The target is a putative DNA-binding protein of the MmcQ/YjbR family from Dielma fastidiosa.

Target sequence: MSNLINSIFKNKKVNLSKLEPFGFVLTETGYVFNQNLKDCELKLIIWISMSGELSAKVLDDYSEEPYTLHLTEGAAGSFVGNVKSQYEEILLSLAEQCYEPDVFHMSQALEVIEHVHNTYGDELEFLWKKSKSAVWRRKDNNKWYGVMLSITKRQLGLDGDDLIEIIDLRIQPEELESLADHQYYFPGYHMNKKHWLTIILDDSINLDEIKQRIAVSYQLASLK

Starting minibinder sequence: MKKLTKKQMQQLAEYLKKKGYKTYDQITLKDAKKVLGNLSEEVLESMLMQFATLAQEEYGDEVQ

Structure prediction before any mutation:
Amino acid sequence: MSNLINSIFKNKKVNLSKLEPFGFVLTETGYVFNQNLKDCELKLIIWISMSGELSAKVLDDYSEEPYTLHLTEGAAGSFVGNVKSQYEEILLSLAEQCYEPDVFHMSQALEVIEHVHNTYGDELEFLWKKSKSAVWRRKDNNKWYGVMLSITKRQLGLDGDDLIEIIDLRIQPEELESLADHQYYFPGYHMNKKHWLTIILDDSINLDEIKQRIAVSYQLASLK
Amino acid sequence: MKKLTKKQMQQLAEYLKKKGYKTYDQITLKDAKKVLGNLSEEVLESMLMQFATLAQEEYGDEVQ
Repeated sequence: MSNLINSIFKNKKVNLSKLEPFGFVLTETGYVFNQNLKDCELKLIIWISMSGELSAKVLDDYSEEPYTLHLTEGAAGSFVGNVKSQYEEILLSLAEQCYEPDVFHMSQALEVIEHVHNTYGDELEFLWKKSKSAVWRRKDNNKWYGVMLSITKRQLGLDGDDLIEIIDLRIQPEELESLADHQYYFPGYHMNKKHWLTIILDDSINLDEIKQRIAVSYQLASLK
Repeated sequence: MKKLTKKQMQQLAEYLKKKGYKTYDQITLKDAKKVLGNLSEEVLESMLMQFATLAQEEYGDEVQ
């Protein structure tokens, strides 16, 4: 149960204003959603607190007591599968309709996102479901000028499994060749390593320099 | 990390044209798996990003 909820809602944040249109009712302790499950005399109750904590339980429709048979591994078969399928379907619908991507949390990453919004009027686009990759593209030609990712240090060739947040930016190949040091400036992660630069958004490079690099990348995305 | 080949790039571009996509970066991991085979999602994502940026450099933004 918790593994399914964690899987569905990982890297997402609830937009509370969308909960009532979905069918939640505001109470003293947060938002509550009720739905009867089809063909099984059970109902699903979902609670979401004002801080965004989610809890889901299946209850006996008649007695309203917690019904735990759906949690036992020994209750295999079409009934359990039907209950699990409906449970998952409702949670997926909730995530789709009421949750927004919430992948980037490092302070410098948030400052970069704010800068791009304020300067270019652009929002991150998450291109794939479950991807930790998001892009900015120019409105006039749809070319990418920035890619943000949440990855492990190991994925960038560094020691450790700590999560880091990075930005990929366009760069002239000649400048990349002289600039890349595998400490502050890296050849582009997941990108063409001749035309893209990676920077870790951990304050090791000051924000003003990153802003300038974004401006260069934006301009390079206009060429051709 | 594996480099996207010219053949793989042509296969992806033809797939997008056949599917009626407007831009090369609309491709999904499911699409890439169908074209490139059974690779890990990390490798497929890398190849998608290489494709999206290389196709834009080679062909422009829009699928012809």

All structures and outcomes here are in silico predictions, reflecting a model's assessment of the interface and no measurement.

## Trial 1: T53Q and E57Y

In the binder's third helix, T53 packs against target W144, M191 and W196, and E57 forms a salt bridge with target R170. With T53Q and E57Y, the design underperforms the starting sequence in silico and has no reliable pose. Glutamine may suit the hydrophobic site poorly, and tyrosine gives up the charge pairing.

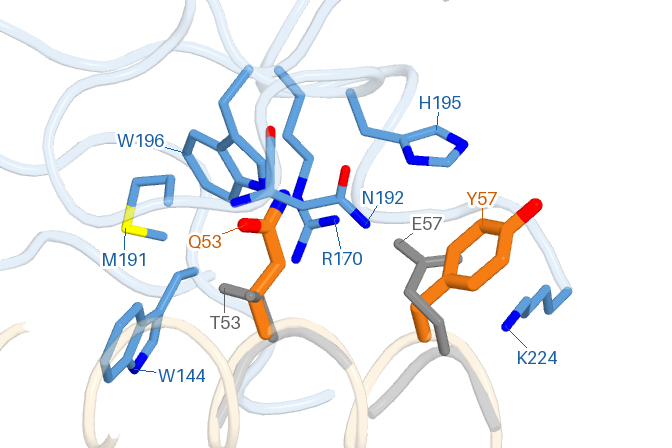
T53Q and E57Y laid onto the earlier design's pose near target W144, R170, M191 and W196, with old side chains gray, new ones orange and target residues blue. In every panel, a dashed line is a polar contact in that particular model; a bond that most other predictions lack is treated as absent in the text.

## Trial 2: I27L and E57V

I27L alters a binder loop residue that grazes target W128, while E57V replaces the partner of target R170. By the model, this variant is less likely to bind, and its position is uncertain. Loss of the salt bridge is a possible cause shared with trial 1, though neither trial isolates it.

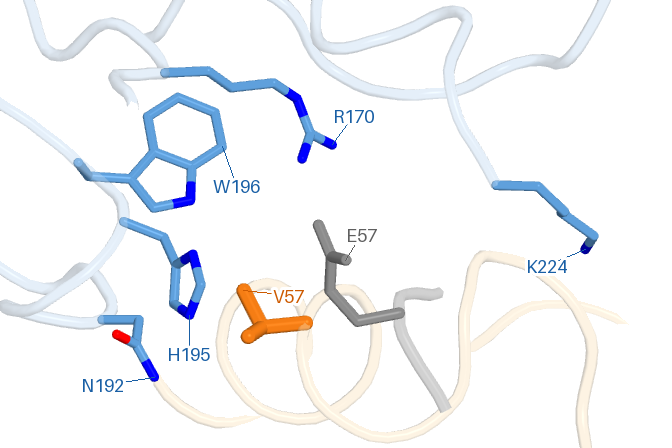
E57V near target R170, H195 and W196.

## Trial 3: D25N and E42A

Binder D25, in a loop, pairs with target R137 and packs on W144. Binder E42, in the third helix, hydrogen-bonds to target Q155 and Y189. Together, D25N and E42A underperform in silico, yielding no dependable pose. Asparagine preserves aspartate's size without its charge, and alanine has no side-chain hydrogen bonds to offer, so either could be responsible.

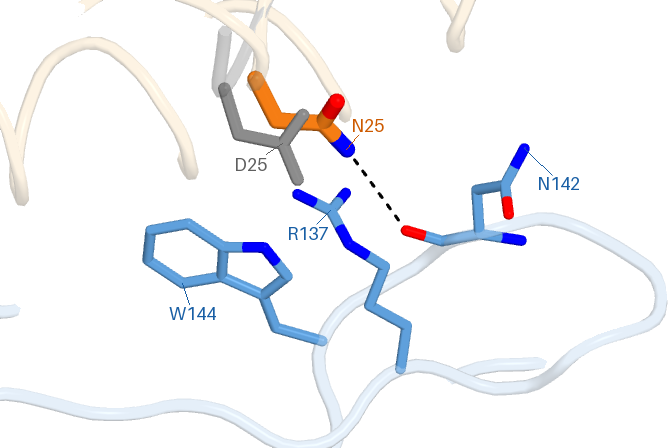
D25N beside target R137, N142 and W144.

## Trial 4: A52V and E62Y

A52V enlarges a binder helix residue lying against target W144, and E62Y replaces a loop residue with no steady target contact. The variant outperforms the starting sequence by a large margin in silico and becomes the parent sequence.

V52 still packs on W144, while Y62 only brushes target D140. Binder M49, Q50 and Q56 gain contacts with target V147, M191 and K143, respectively. Valine may fit the tryptophan more closely and help seat the helix, although the tyrosine could also contribute.

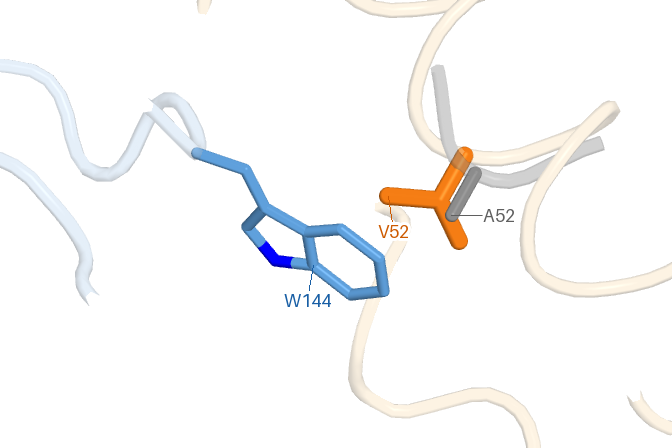
A52V against target W144.

## Trial 5: D25E, S46D and Y62E

Binder D25 now pairs with target R137, packs on L127 and W144, and hydrogen-bonds to W144. Binder S46 rests on target H190, and Y62 grazes D140. The combination D25E, S46D and Y62E is far less likely to bind, by the model, and cannot be placed with confidence. The longer acid may fit less well at position 25, or the added negative charges may be unfavorable.

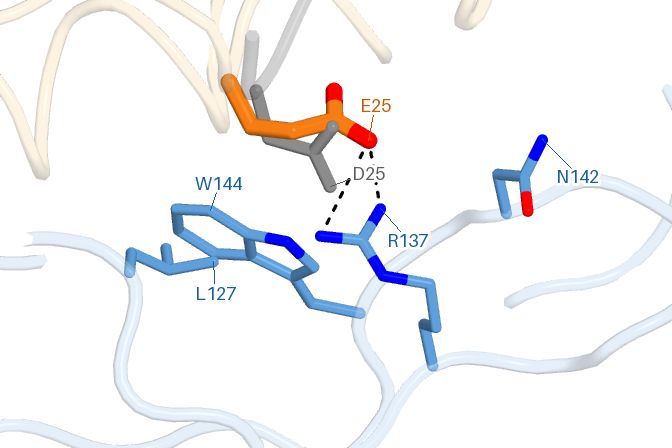
D25E near target L127, R137 and W144.

## Trial 6: T23L and E58K

The binder's loop residue T23 lightly touches target N142, and its helical E58 has no lasting target contact. Introducing T23L and E58K gives a design that outperforms the parent sequence in silico, so both are carried forward. L23 packs on N142, plausibly through its longer reach. K58 finds no steady partner, so the contacts do not reveal its role.

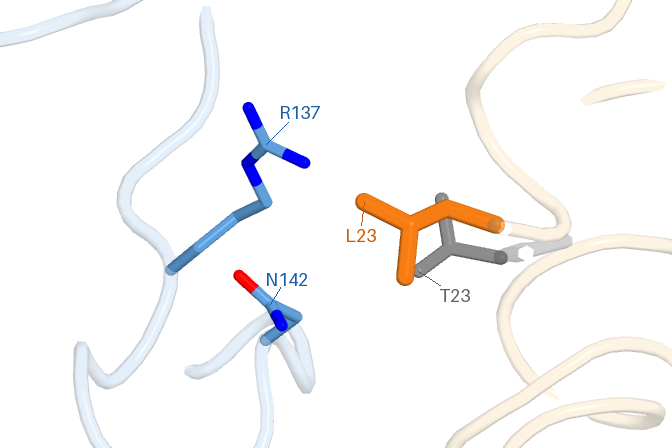
T23L near target R137 and N142.

## Trial 7: D25R, I27S and E45M

D25R reverses the binder charge facing target R137, and I27S alters a residue with a backbone hydrogen bond to target W128. E45M replaces a helical glutamate that packs on W128 and hydrogen-bonds to target S131 and S133. In silico, the variant underperforms severely, with no credible pose. Repulsion between the arginines and methionine's poor hydrogen bonding to the serines are both plausible causes.

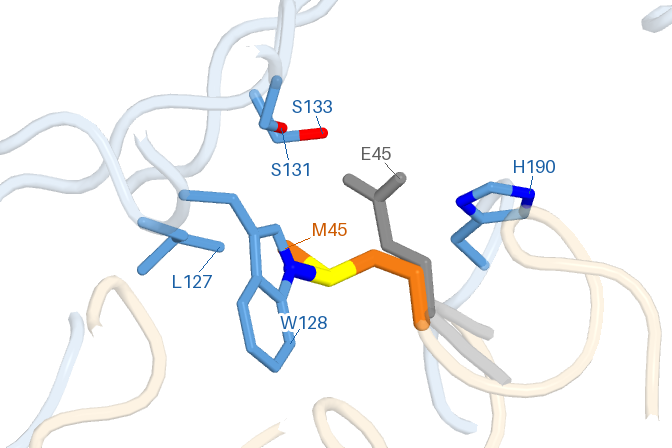
E45M near target W128, S131 and S133.

## Trial 8: E45N and L54N

E45N shortens the binder side chain that bonds to target S131 and S133, and L54N replaces a helical leucine just touching target N192. The model rates this design much less likely to bind.

N45 barely reaches the serines or W128. N54 hydrogen-bonds to N192 and other contacts form, but binder E42, Q50 and Q56 each lose one. Asparagine is probably too short to do glutamate's work, and the new hydrogen bonds apparently do not compensate.

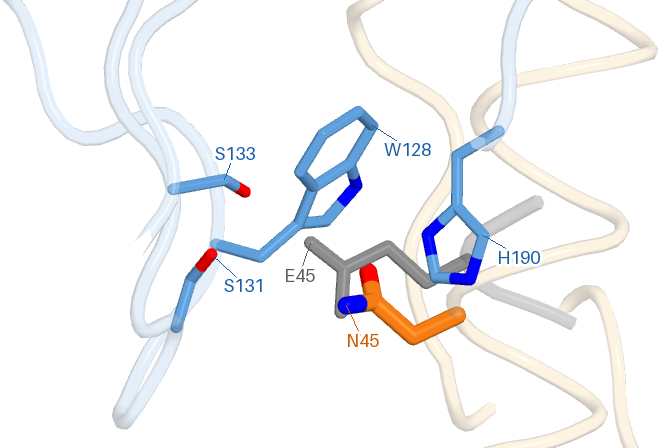
E45N near target W128, S131 and S133.

## Trial 9: M1I, D25L and L48A

Binder M1 lies on target H190, D25 pairs with R137, and the helical L48 packs on W128. With M1I, D25L and L48A, the design greatly underperforms in silico. I1 only grazes H190 and L25 only grazes target R137 and N142, whereas A48 keeps its contact. Binder L23 also leaves N142, suggesting that the loop sits less well without aspartate's polar bonds.

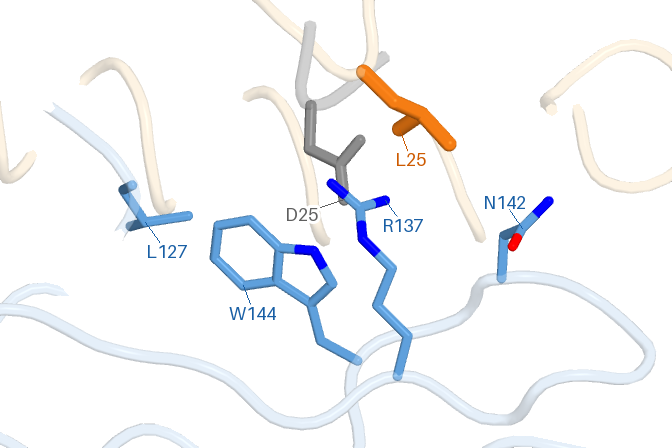
D25L near target R137, N142 and W144.

## Trial 10: L29K, D61A and Y62R

L29K replaces a residue of the binder's second helix that packs on target W128. D61A and Y62R alter its terminal loop, where D61 rests on target N141 and Y62 brushes N142. By the model, the result is more likely to bind, and it becomes the parent sequence.

K29 hydrogen-bonds to the backbone of target K129, A61 packs on N142 and K143, and R62 has no steady partner. Binder Q56 and E57 gain packing on target W144 and H195, while M49 and Q50 each lose a contact. The new hydrogen bond and closer seating of the terminal loop may both help.

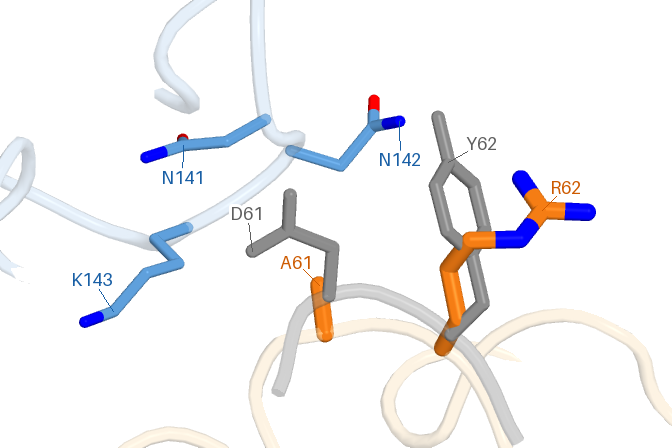
D61A and Y62R near target N141, N142 and K143.

## Trial 11: Q56V and A61P

In the third helix, binder Q56 packs on target K143 and W144 and hydrogen-bonds to R170 and the W144 backbone. Binder A61 lies against N142 and K143. The pair Q56V and A61P underperforms the parent sequence markedly in silico.

V56 retains only K143 and P61 only N142, and binder L23 and D25 lose contacts too. Valine cannot replace glutamine's hydrogen bonds, and proline may additionally constrain the loop.

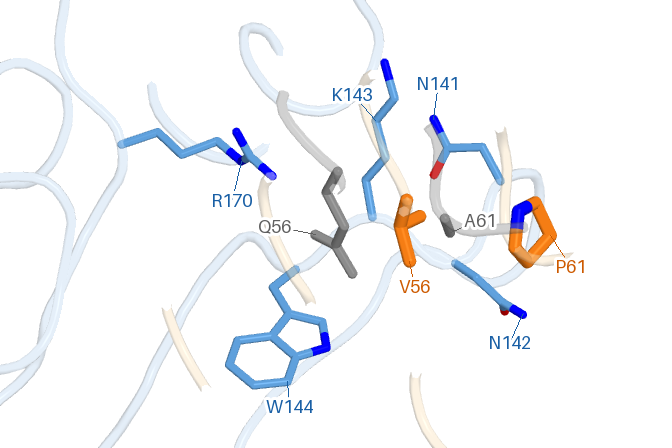
Q56V and A61P near target N142, K143, W144 and R170.

## Trial 12: L23V and E45Y

L23V shortens the binder residue on target N142, while E45Y places an aromatic ring where glutamate bonds to target S131 and S133. Binding is far less likely, by the model, and no trustworthy pose emerges. Like methionine and asparagine, tyrosine probably cannot reproduce the carboxylate's bonds to both serines, though the valine may share the blame.

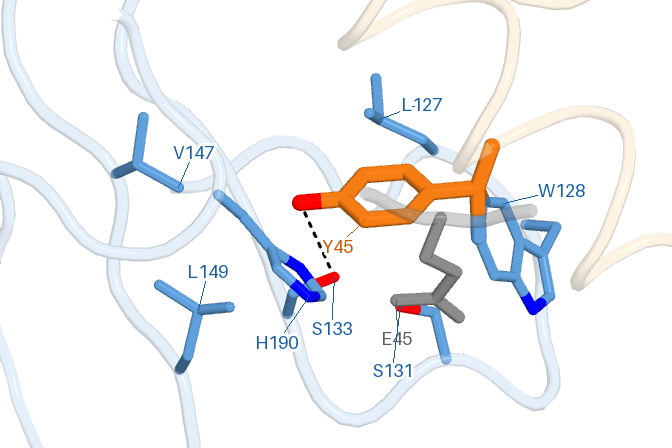
E45Y near target W128, S131 and S133.

## Trial 13: M49F and L54V

Binder M49, in the third helix, packs among target W128, V147, L149, H190 and M191, and L54 rests on N192. With M49F and L54V, the design performs about as well in silico as the parent sequence, which is retained. F49 keeps methionine's contacts and adds target S133 and W144, while V54 barely meets N192. The pocket seems to accept a ring, though a gain there could be masking a loss at position 54.

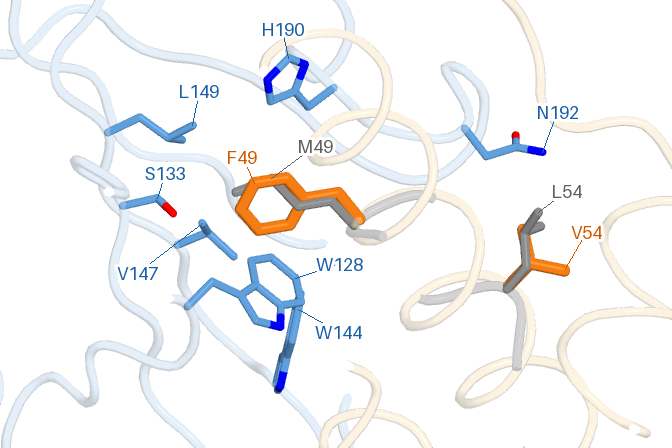
M49F and L54V near target W128, W144, V147, L149, H190 and N192.

## Trial 14: D25A, E42Q and Y59F

D25A removes the binder's carboxylate beside target R137, E42Q neutralizes the partner of target Q155, and Y59F alters a helix residue without a steady contact. This variant underperforms in silico. A25 keeps only its packing on W144, Q42 grazes Q155 and Y189, and F59 brushes target K224. The lost polar bonds probably outweigh the packing that binder K29 and M49 gain.

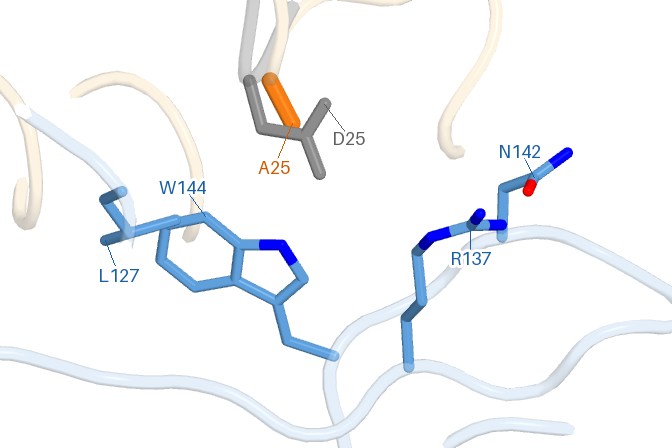
D25A near target L127, R137 and W144.

## Trial 15: L54H and Q56A

L54H changes the binder residue against target N192, and Q56A truncates the one bonded to R170 and the W144 backbone. The model finds the variant much less likely to bind. H54 has no stable contact, A56 scarcely touches target K143, and binder E57 leaves H195. Together with trial 11, this suggests that position 56 needs glutamine's reach and hydrogen bonding.

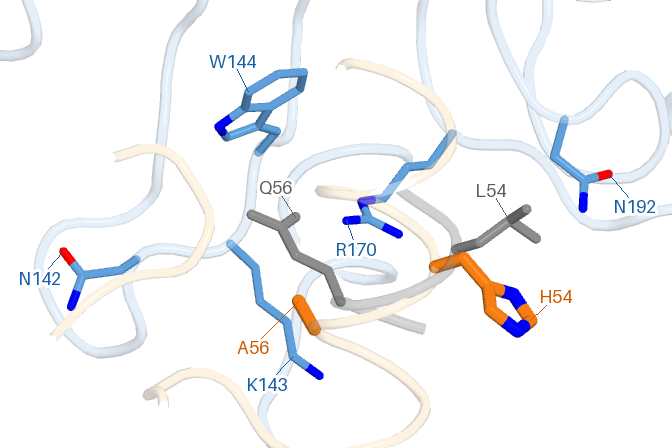
L54H and Q56A near target K143, W144, R170 and N192.

## Trial 16: D25E and V52A

D25E lengthens the binder acid paired with target R137, and V52A restores the original alanine against W144. In silico, the design underperforms the parent sequence. E25 keeps aspartate's contacts but comes close to target E125, a like charge, and A52 still touches W144. Repulsion and looser packing could each contribute, the latter in keeping with trial 4.

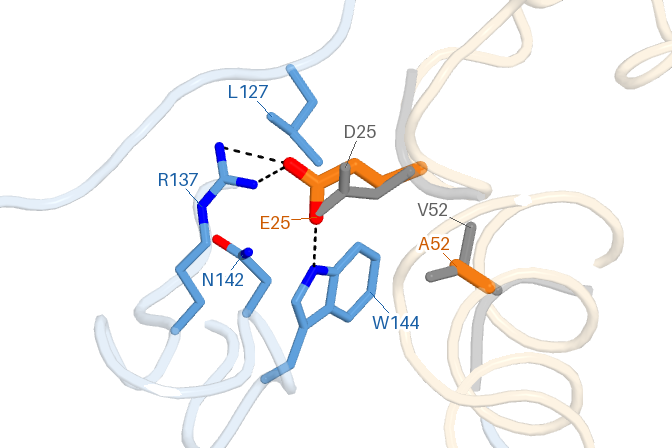
D25E and V52A near target L127, R137 and W144.

## Trial 17: M1E and V52I

Binder M1 now only grazes target K193, while V52 packs on W144. With M1E and V52I, the design is about as likely to bind, by the model, and neither substitution is kept. E1 forms a salt bridge with K193, hydrogen-bonds to target H190 and packs on Y189 and H190. I52 touches W128 as well as W144. The contacts do not explain why these additions bring no clear benefit.

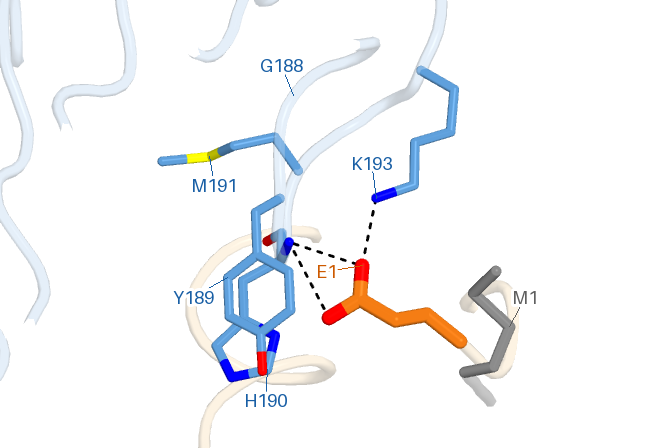
M1E near target Y189, H190 and K193.

## What the predictions favor

The best design comes from trial 10 and carries T23L, L29K, A52V, E58K, D61A and E62R. It far outperforms the starting sequence in silico, with a confidently predicted interface.

Final sequence: MKKLTKKQMQQLAEYLKKKGYKLYDQITKKDAKKVLGNLSEEVLESMLMQFVTLAQEKYGARVQ

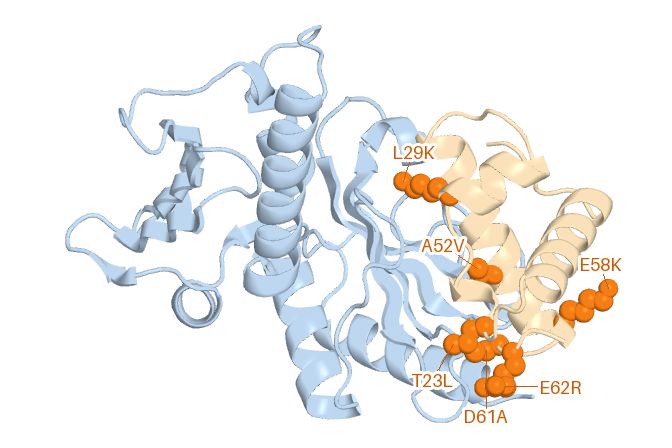
The final complex, with the target pale blue, the binder pale orange and the side chains that differ from the start shown as orange spheres.

Because every trial combines substitutions, preferences at single positions are inferences. The predictions favor a helix presenting a largely nonpolar face to the target's tryptophans. Binder L48 covers W128, methionine or phenylalanine at 49 occupies the pocket around V147 and L149, valine or isoleucine at 52 meets W144, and T53 lies among W144, M191 and W196. At the margins, the favored design places L23 and A61 against target N142, and K29 by the K129 backbone.

The polar positions appear more exacting. The predictions favor aspartate at binder position 25 for target R137 and W144, glutamate at 45 for S131 and S133, and glutamine at 56 for R170 and the W144 backbone. More tentatively, they favor keeping binder E42, which bonds to target Q155, and E57, which finally rests on H195. They argue against neutralizing, shortening or lengthening these polar side chains, even when new contacts appear elsewhere.